Q: The target is a DUF177 domain-containing protein from Thermodesulfobacteriota.

Target sequence: MKQMPVQNADKKNIMLIETHVQVADIPEEGLFLNFEELAGLIGDLDEFSSVSHASGRLELHKSGAEVQISGWVRGKMNLSCDRCLASFAFPVDASFFYLLKPSKEFHREIEPDHEVTGDEIHVYWYEDGLIRAEELFREQILLQLPMRVLCREDCRGLCAGCGADLNREECRCQEVVNHGPFSALAGLKTIQN

Starting minibinder: SLYKRVKKIKGTPKQLVKKYGGDKEGIRYIIKINRLLAKYSKIPERKKEKEDAARKLEKILKQ

Modelled complex:
Amino acid sequence: MKQMPVQNADKKNIMLIETHVQVADIPEEGLFLNFEELAGLIGDLDEFSSVSHASGRLELHKSGAEVQISGWVRGKMNLSCDRCLASFAFPVDASFFYLLKPSKEFHREIEPDHEVTGDEIHVYWYEDGLIRAEELFREQILLQLPMRVLCREDCRGLCAGCGADLNREECRCQEVVNHGPFSALAGLKTIQN
Amino acid sequence: SLYKRVKKIKGTPKQLVKKYGGDKEGIRYIIKINRLLAKYSKIPERKKEKEDAARKLEKILKQ
């Protein structure tokens, strides 16, 4: 197997090249793709969220110009807690189905009162005869993002005064206040245990 | 638990507000997801669709 020198420097970079499927190349019996590591293809989800390890599968079946895709993705995201800012792993486990049609000529955003039916909740579009597998996986992973990103349900967060992680240690703001010569003024109830 | 049952986020801003009953936290979540989907889409029509949905929901959230 002869390969370009630059692409062989990093396996993750090479994997980023292999996510596009030409619709014309989908065999009559279907196309079955396994992805052992999706993190290099998906990368960051936002400033504080990323995929740390994920694998997935797509099964593509063409009927005329329409493509049915069944798939799954499993792995973990790295998320930052909304309260204590700690990095933690969050599981990804999704199975999904798409019906893809060639690029549409109408634009539903122009007429929002027609945005609707159950039939359209599974419809997606492809353009230029190309299906971008990483967009499908990224969408499914993003849909796994929790509404509240907490490392644990009872996370106590950070102390506003000293920045202590209240899940791991006690706040130290009161020790500093109680020790200073301003204890008469500062002692006015910064105790919020 | 709730996140495991969340369907694909679709619908007009009015439909989404009715579905969630005016829950501002839920509306902010839908805005976040739509903006992330728009950020990474390479399909111009889908990118615009998600940006428009997020913008309309932000207007409703301010009322």
């Amino acid at each position: 197997m002869k390969q370009m020198p630059v692409q062989n420097a990093d396996k993750k970079n090479i994997m980023l090249i292999e996510t596009h499927v030409q619709v014309a190349d989908i065999p009559e019996e279907g196309l079955f793709l396994n992805f052992e590591e999706l993190a290099g293809l998906i990368g960051d989800l936002d400033e504080f969220s990323s995929v740390s390890h994920a694998s997935g599968r797509l099964e593509l079946h063409k009927s005329g110009a329409e493509v049915q895709i069944s798939g799954w993705v499993r792995g973990k995201m790295n998320l930052s807690c909304d309260r204590c800012l700690a990095s933690f792993a969050f599981p990804v486990d999704a199975s999904f189905f798409y019906l893809l049609k060639p690029s549409k000529e109408f634009h539903r955003e122009i007429e929002p009162d027609h945005e609707v039916t159950g039939d359209e909740i599974h419809v997606y579009w492809y353009e230029d005869g190309l299906i971008r597998a990483e967009e499908l996986f990224r969408e499914q992973i993003l849909l796994q993002l929790p509404m509240r990103v907490l490392c644990r349900e009872d996370c106590r967060g950070l102390c506003a005064g000293c920045g202590a992680d209240l899940n791991r240690e006690e706040c130290r703001c009161q020790e500093v206040v109680n020790h200073g010569p301003f204890s008469a003024l500062a002692g006015l109830k910064t105790i919020q245990n | 638990s709730l996140y495991k049952r969340v369907k694909k986020i679709k619908g007009t801003p009015k439909q989404l507000v009715k579905k969630y009953g005016g829950d501002k936290e839920g509306i902010r979540y839908i805005i976040k997801i739509n903006r992330l989907l728009a950020k990474y889409s390479k399909i111009p029509e889908r990118k615009k669709e998600k940006e428009d949905a997020a913008r309309k929901l932000e207007k409703i959230l301010k009322q």

A: Every structure and outcome here is a computed prediction, not a measurement.

Q: What do the binder changes Leu2Gln in helix 1, Leu37Ala in helix 3 and Ile43Met in a loop do?

A: The starting design has no reliable pose, so its contacts are unknown. The variant is a poorer predicted binder. It cannot be placed either, leaving no contacts to explain why.

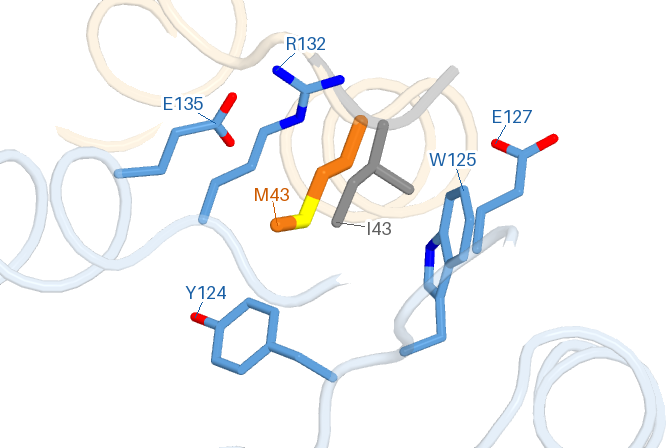
Ile43Met near target Tyr124 and Glu135, with the old side chain gray, the new one orange and target residues blue. Each close-up shows one of several predicted models, with close polar atoms joined by dashes; some don't hold up in repeat predictions, and the text doesn't count them.

Q: What about Leu37Lys and Ile43Met with the loop change Lys10Ala?

A: The old contacts are again unknown. This is also a poorer predicted binder, with no dependable pose, so the starting design remains the parent.

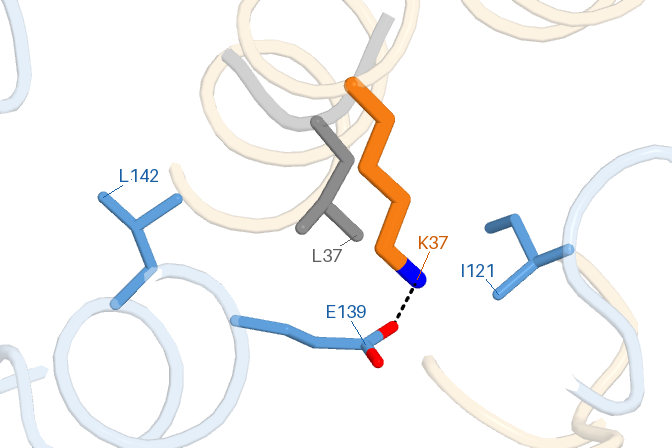
Leu37Lys near target Glu139 and Leu142.

Q: And Leu37Ile with Tyr40His, both in helix 3?

A: Neither old residue has known partners. The pair gives a better predicted binder and becomes the parent. Ile37 rests against target Glu139 and Leu142, while His40 touches target Leu45 and Arg138 and hydrogen-bonds to the Leu45 backbone. A branched hydrophobic side chain and a smaller polar ring may seat the helix, though neither earns the credit alone.

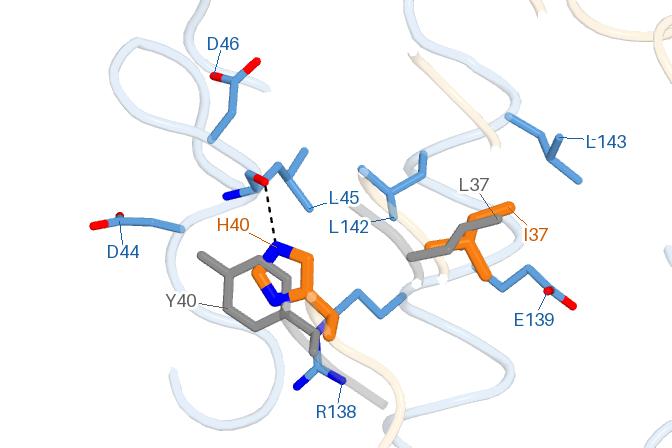
Tyr40His and Leu37Ile with target Leu45, Arg138, Glu139 and Leu142.

Q: What follows from Tyr3His, His40Lys and Lys42Tyr?

A: Tyr3 in helix 1 has no steady partner, His40 bonds to target Leu45, and loop residue Lys42 meets target Arg132 and Glu135. The result is a poorer predicted binder with an uncertain pose. Disturbing the contacts at 40 and 42 is a plausible cause.

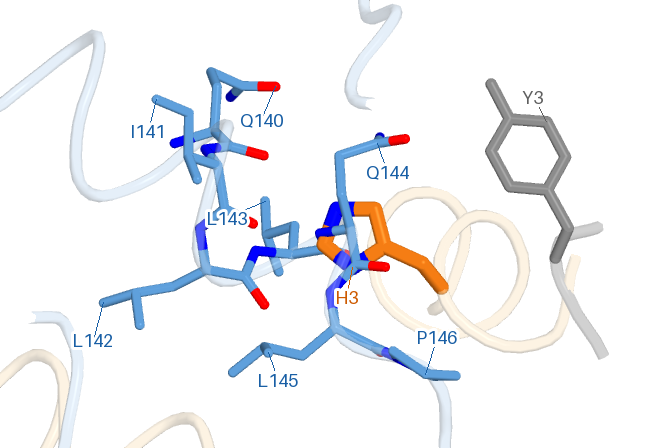
Tyr3His, overlaid on the parent's pose, near target Leu143 and Gln144.

Q: How do Glu45Asp and Glu49Met fare in helix 4?

A: Glu45 grazes target Ser103, and Glu49 makes no lasting contact. They yield a poorer predicted binder. Both new residues reach target Trp125, and Asp45 also meets target Ile110. However, the pose moves, and binder Lys42 and Ile43 lose their packing against target Glu135 and Tyr124, which may outweigh the gains.

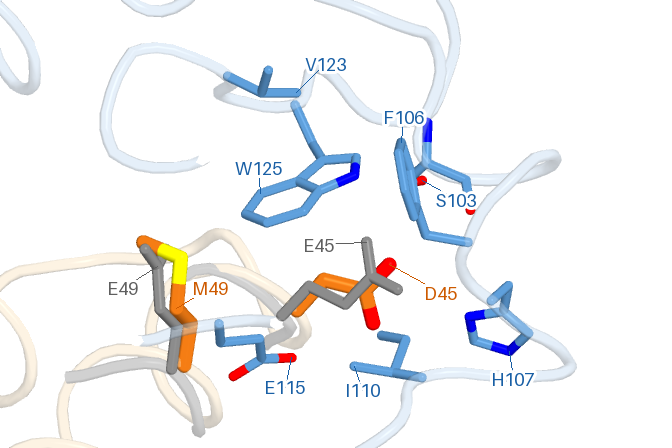
Glu45Asp and Glu49Met with target Ser103, Ile110 and Trp125.

Q: What about Gly11Glu, Pro44Asn and Arg46Phe?

A: Loop residue Gly11 has no regular partner. In helix 4, Pro44 brushes target Glu127, while Arg46 bonds to the target's Val123 backbone, lies against Tyr124 and forms a salt bridge with Glu139. This round produces a poorer predicted binder. Phe46 meets target Tyr124 and Trp125 in a shifted pose, but ring packing probably cannot replace arginine's polar bonds.

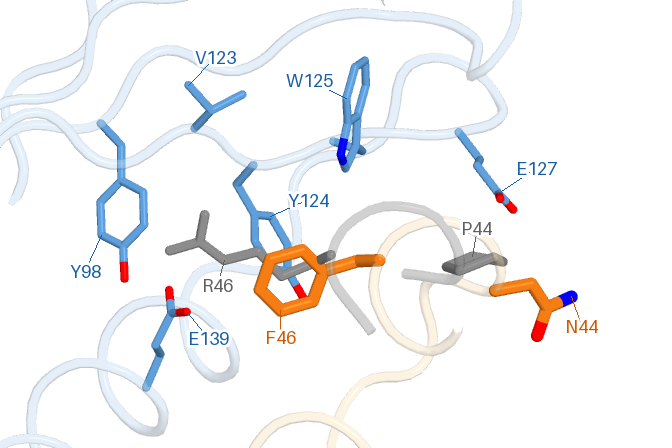
Arg46Phe and Pro44Asn with target Val123, Tyr124, Trp125, Glu127 and Glu139.

Q: And Arg5Ala, Glu25His and Lys50Glu?

A: Arg5 in helix 1 lacks steady contacts. Glu25 in helix 3 touches target Met147 and pairs with Arg148, and Lys50 in helix 4 skims target Glu139. The variant is a poorer predicted binder. His25 bonds to the target's Met147 backbone, but the salt bridge goes, the pose moves, and Glu50 faces negatively charged target Glu139. Worse charge matching is a likely reason.

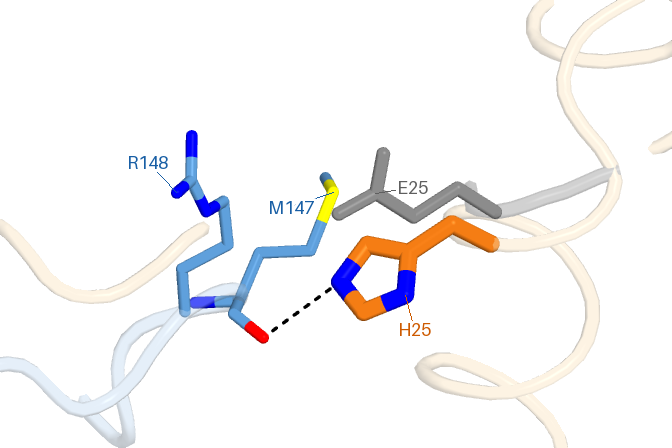
Glu25His beside target Met147 and Arg148.

Q: What happens with Val6Leu, Leu36Ala and His40Phe?

A: Val6 in helix 1 has no consistent contact, Leu36 in helix 3 sits against target Asp46 and Leu142, and His40 bonds to target Leu45. This is a far poorer predicted binder, without a reliable pose. Alanine offers less packing and phenylalanine's ring cannot make that hydrogen bond, so either could contribute.

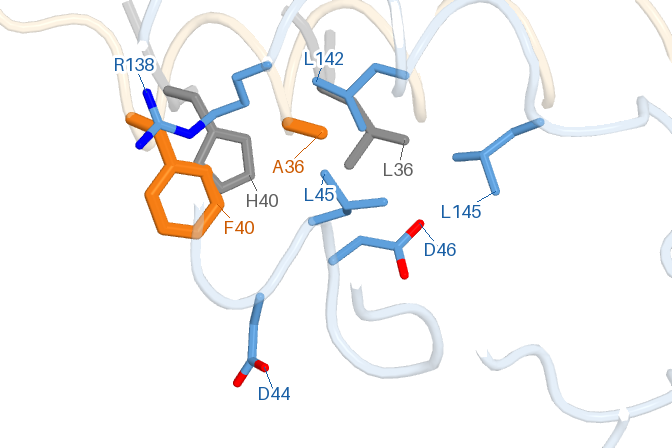
His40Phe and Leu36Ala near target Leu45, Asp46 and Leu142.

Q: And Leu36His, Glu45Ile and Lys50Pro?

A: Leu36 covers target Leu142, while Glu45 and Lys50 only graze target Ser103 and Glu139. A far poorer predicted binder results, and its placement is unclear. Histidine may suit the hydrophobic contact badly, and proline may distort helix 4.

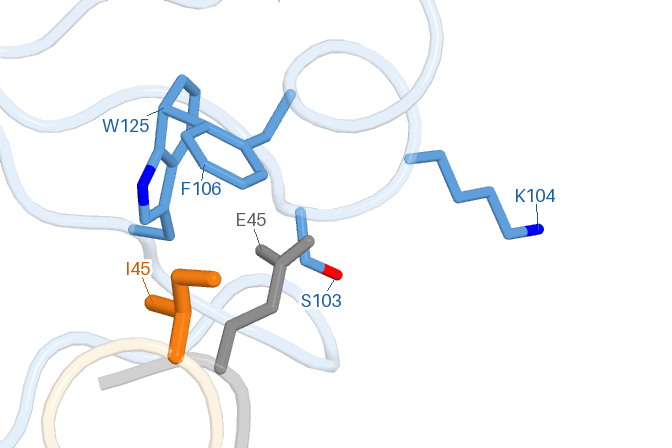
Glu45Ile near target Ser103, Phe106 and Trp125.

Q: What do Ile37Val, Glu45Leu and Arg46Gly do?

A: Ile37 touches target Glu139 and Leu142, Glu45 skims target Ser103, and Arg46 engages target Val123, Tyr124 and Glu139. The changes make a poorer predicted binder. In the shifted pose Val37 keeps its partners and Leu45 meets target Ser103 and Trp125, but Gly46 hardly reaches the target. Losing arginine's bonds is again a likely cost.

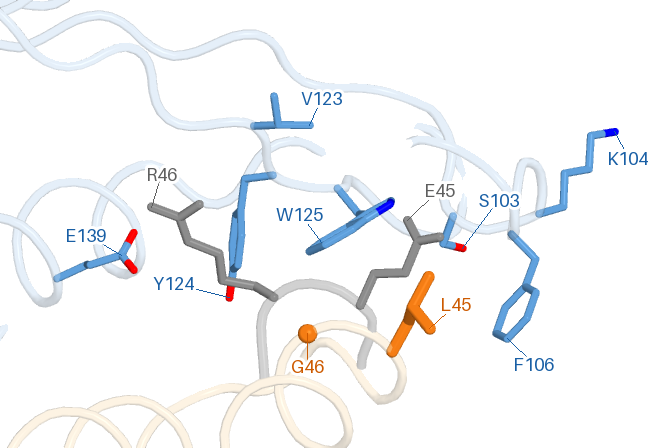
Glu45Leu and Arg46Gly with target Ser103, Tyr124, Trp125 and Glu139.

Q: How about Lys7Leu, Lys32Gln and Lys42Ile?

A: Lys7 in helix 1 brushes target Leu143 and Gln144, and Lys32 in helix 3 brushes target Asp46. Lys42 lies against target Arg132 and Glu135, bonding to the latter through its own backbone. The design is a far poorer predicted binder. With no trustworthy pose, the contacts cannot show which change matters.

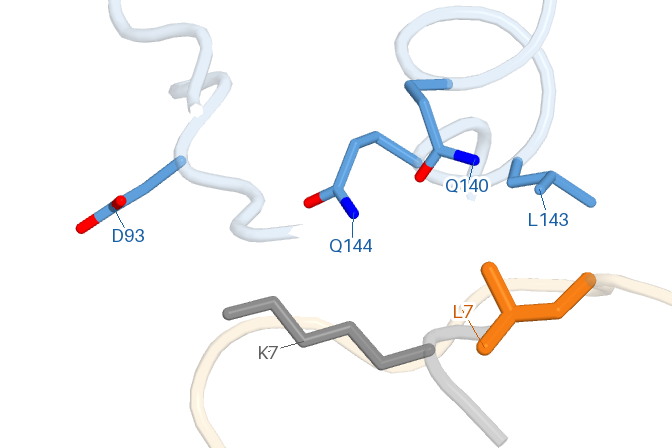
Lys7Leu, overlaid on the parent's pose, near target Leu143 and Gln144.

Q: And Glu25Gln with Tyr29Glu in helix 3?

A: Glu25 pairs with target Arg148. Tyr29 lies over target Pro146 and Met147 and bonds to the Leu145 backbone. This too is a far poorer predicted binder that cannot be placed confidently. Removing a salt bridge while putting charge against a hydrophobic patch could explain it.

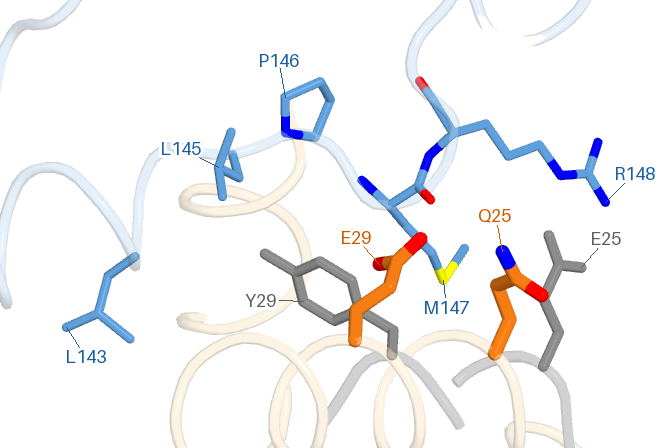
Tyr29Glu and Glu25Gln, overlaid on the parent's pose, near target Pro146, Met147 and Arg148.

Q: What about Thr12Val, Tyr29Phe and Lys42Glu?

A: Loop residue Thr12 has no steady partner, Tyr29 contacts target Leu145 through Met147, and Lys42 meets target Arg132 and Glu135. This is a far better predicted binder, and all three changes carry forward. Phe29 gives up the hydrogen bond but nestles against target Leu145, Pro146 and Met147. Glu42 forms a salt bridge with target Arg132 and keeps the backbone bond to Glu135, despite their like charges. Val12 still lacks a partner.

The pose shifts, bringing binder Pro13 onto target Leu143 and binder Lys14 onto target Glu120. Hydrophobic fit and charge pairing may both help, but no change is isolated.

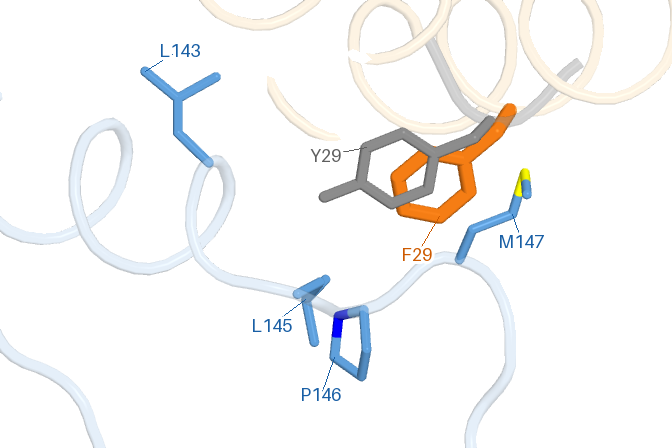
Tyr29Phe with target Leu145, Pro146 and Met147.

Q: What follows from Pro13Ile, Leu16Ala and Ser41His?

A: Pro13 in a loop and Leu16 in helix 2 press against target Leu143, and loop residue Ser41 hydrogen-bonds to target Glu135. The outcome is a far poorer predicted binder. Ile13 keeps its contact, but Ala16 scarcely reaches, and His41 touches without bonding. Binder Lys14 and Gln15 also lose their backbone bonds to target Glu120 as the pose moves. These losses probably add up.

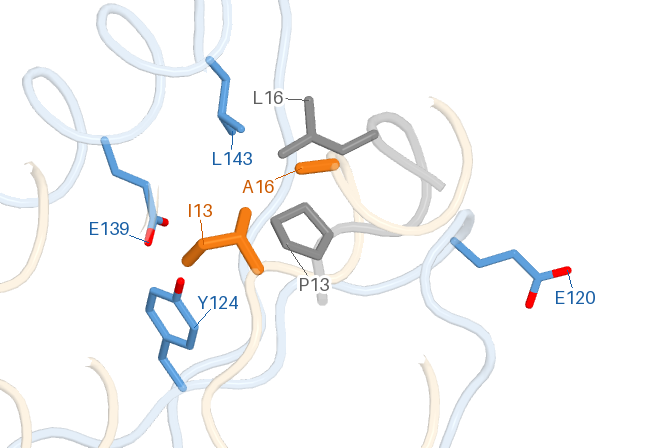
Pro13Ile and Leu16Ala with target Glu120 and Leu143.

Q: And Lys18Tyr, Tyr20Leu and Ile37Arg?

A: In helix 2, Lys18 pairs with target Glu115 and Tyr20 rests on target Met147. Ile37 touches target Glu139 and Leu142. This round gives a far poorer predicted binder with a shifted pose. Arg37 gains a salt bridge to target Glu139 but leaves Leu142, while Tyr18 and Leu20 only graze the target. The new bridge apparently cannot repay the lost packing and charge pair.

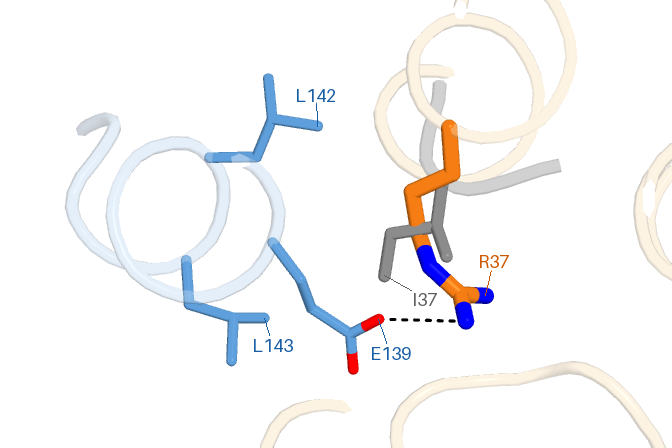
Ile37Arg with target Glu139 and Leu142.

Q: How do Leu16Pro, Glu25Lys and Glu49Gln fare?

A: Leu16 contacts target Leu143, Glu25 meets target Met147 and Arg148, and Glu49 now rests on target Trp125. The variant is a poorer predicted binder. Pro16 and Gln49 keep those partners, but Lys25 puts positive charge beside target Arg148. Repulsion may be responsible, as may proline straining helix 2.

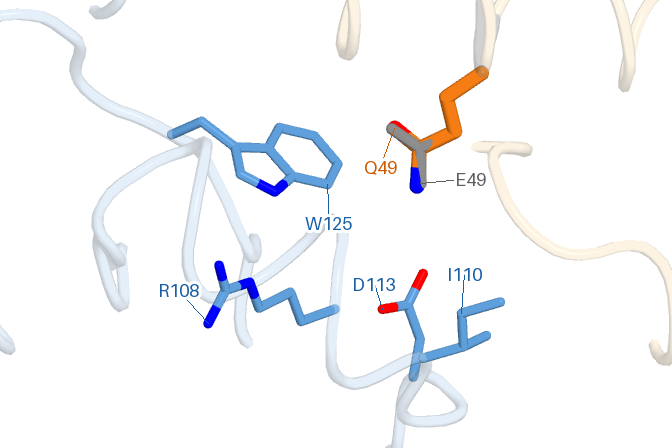
Glu49Gln near target Ile110 and Trp125.

Q: Which design is best overall?

A: The one carrying Thr12Val, Tyr29Phe, Leu37Ile, Tyr40His and Lys42Glu. It is a far better predicted binder than the start, with a confidently modelled interface.

Final sequence: SLYKRVKKIKGVPKQLVKKYGGDKEGIRFIIKINRLIAKHSEIPERKKEKEDAARKLEKILKQ

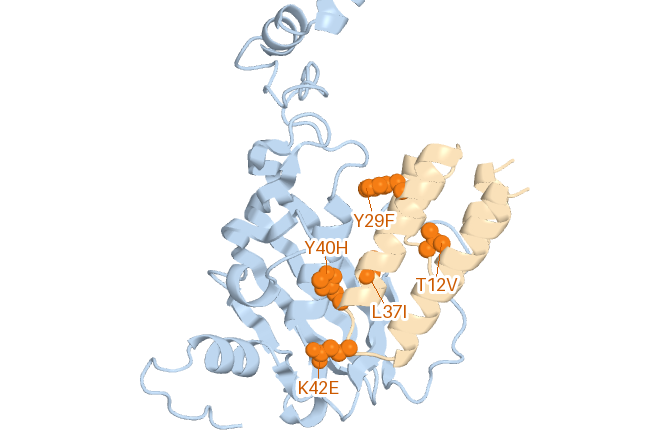
The final complex, with the target pale blue, the binder pale orange and side chains that differ from the start as orange spheres.

Q: What does this target want from a binder?

A: The predictions favor a hydrophobic center: binder Phe29 against target Leu145 through Met147, binder Leu36 and Ile37 against target Leu142, and binder Pro13 and Leu16 against target Leu143.

Around it, they favor opposite charges, pairing binder Lys18 with target Glu115, Glu25 with target Arg148, Glu42 with target Arg132, and Arg46 and Lys50 with target Glu139. They also favor hydrogen-bonding side chains, with binder His40 and Arg46 reaching the target's backbone and Ser41 reaching target Glu135.

They disfavor shrinking or charging the hydrophobic residues, trading those polar bonds for packing alone, placing like charges beside target Arg148 or Glu139, and putting proline within helices. Because the changes come in groups, each preference remains an inference.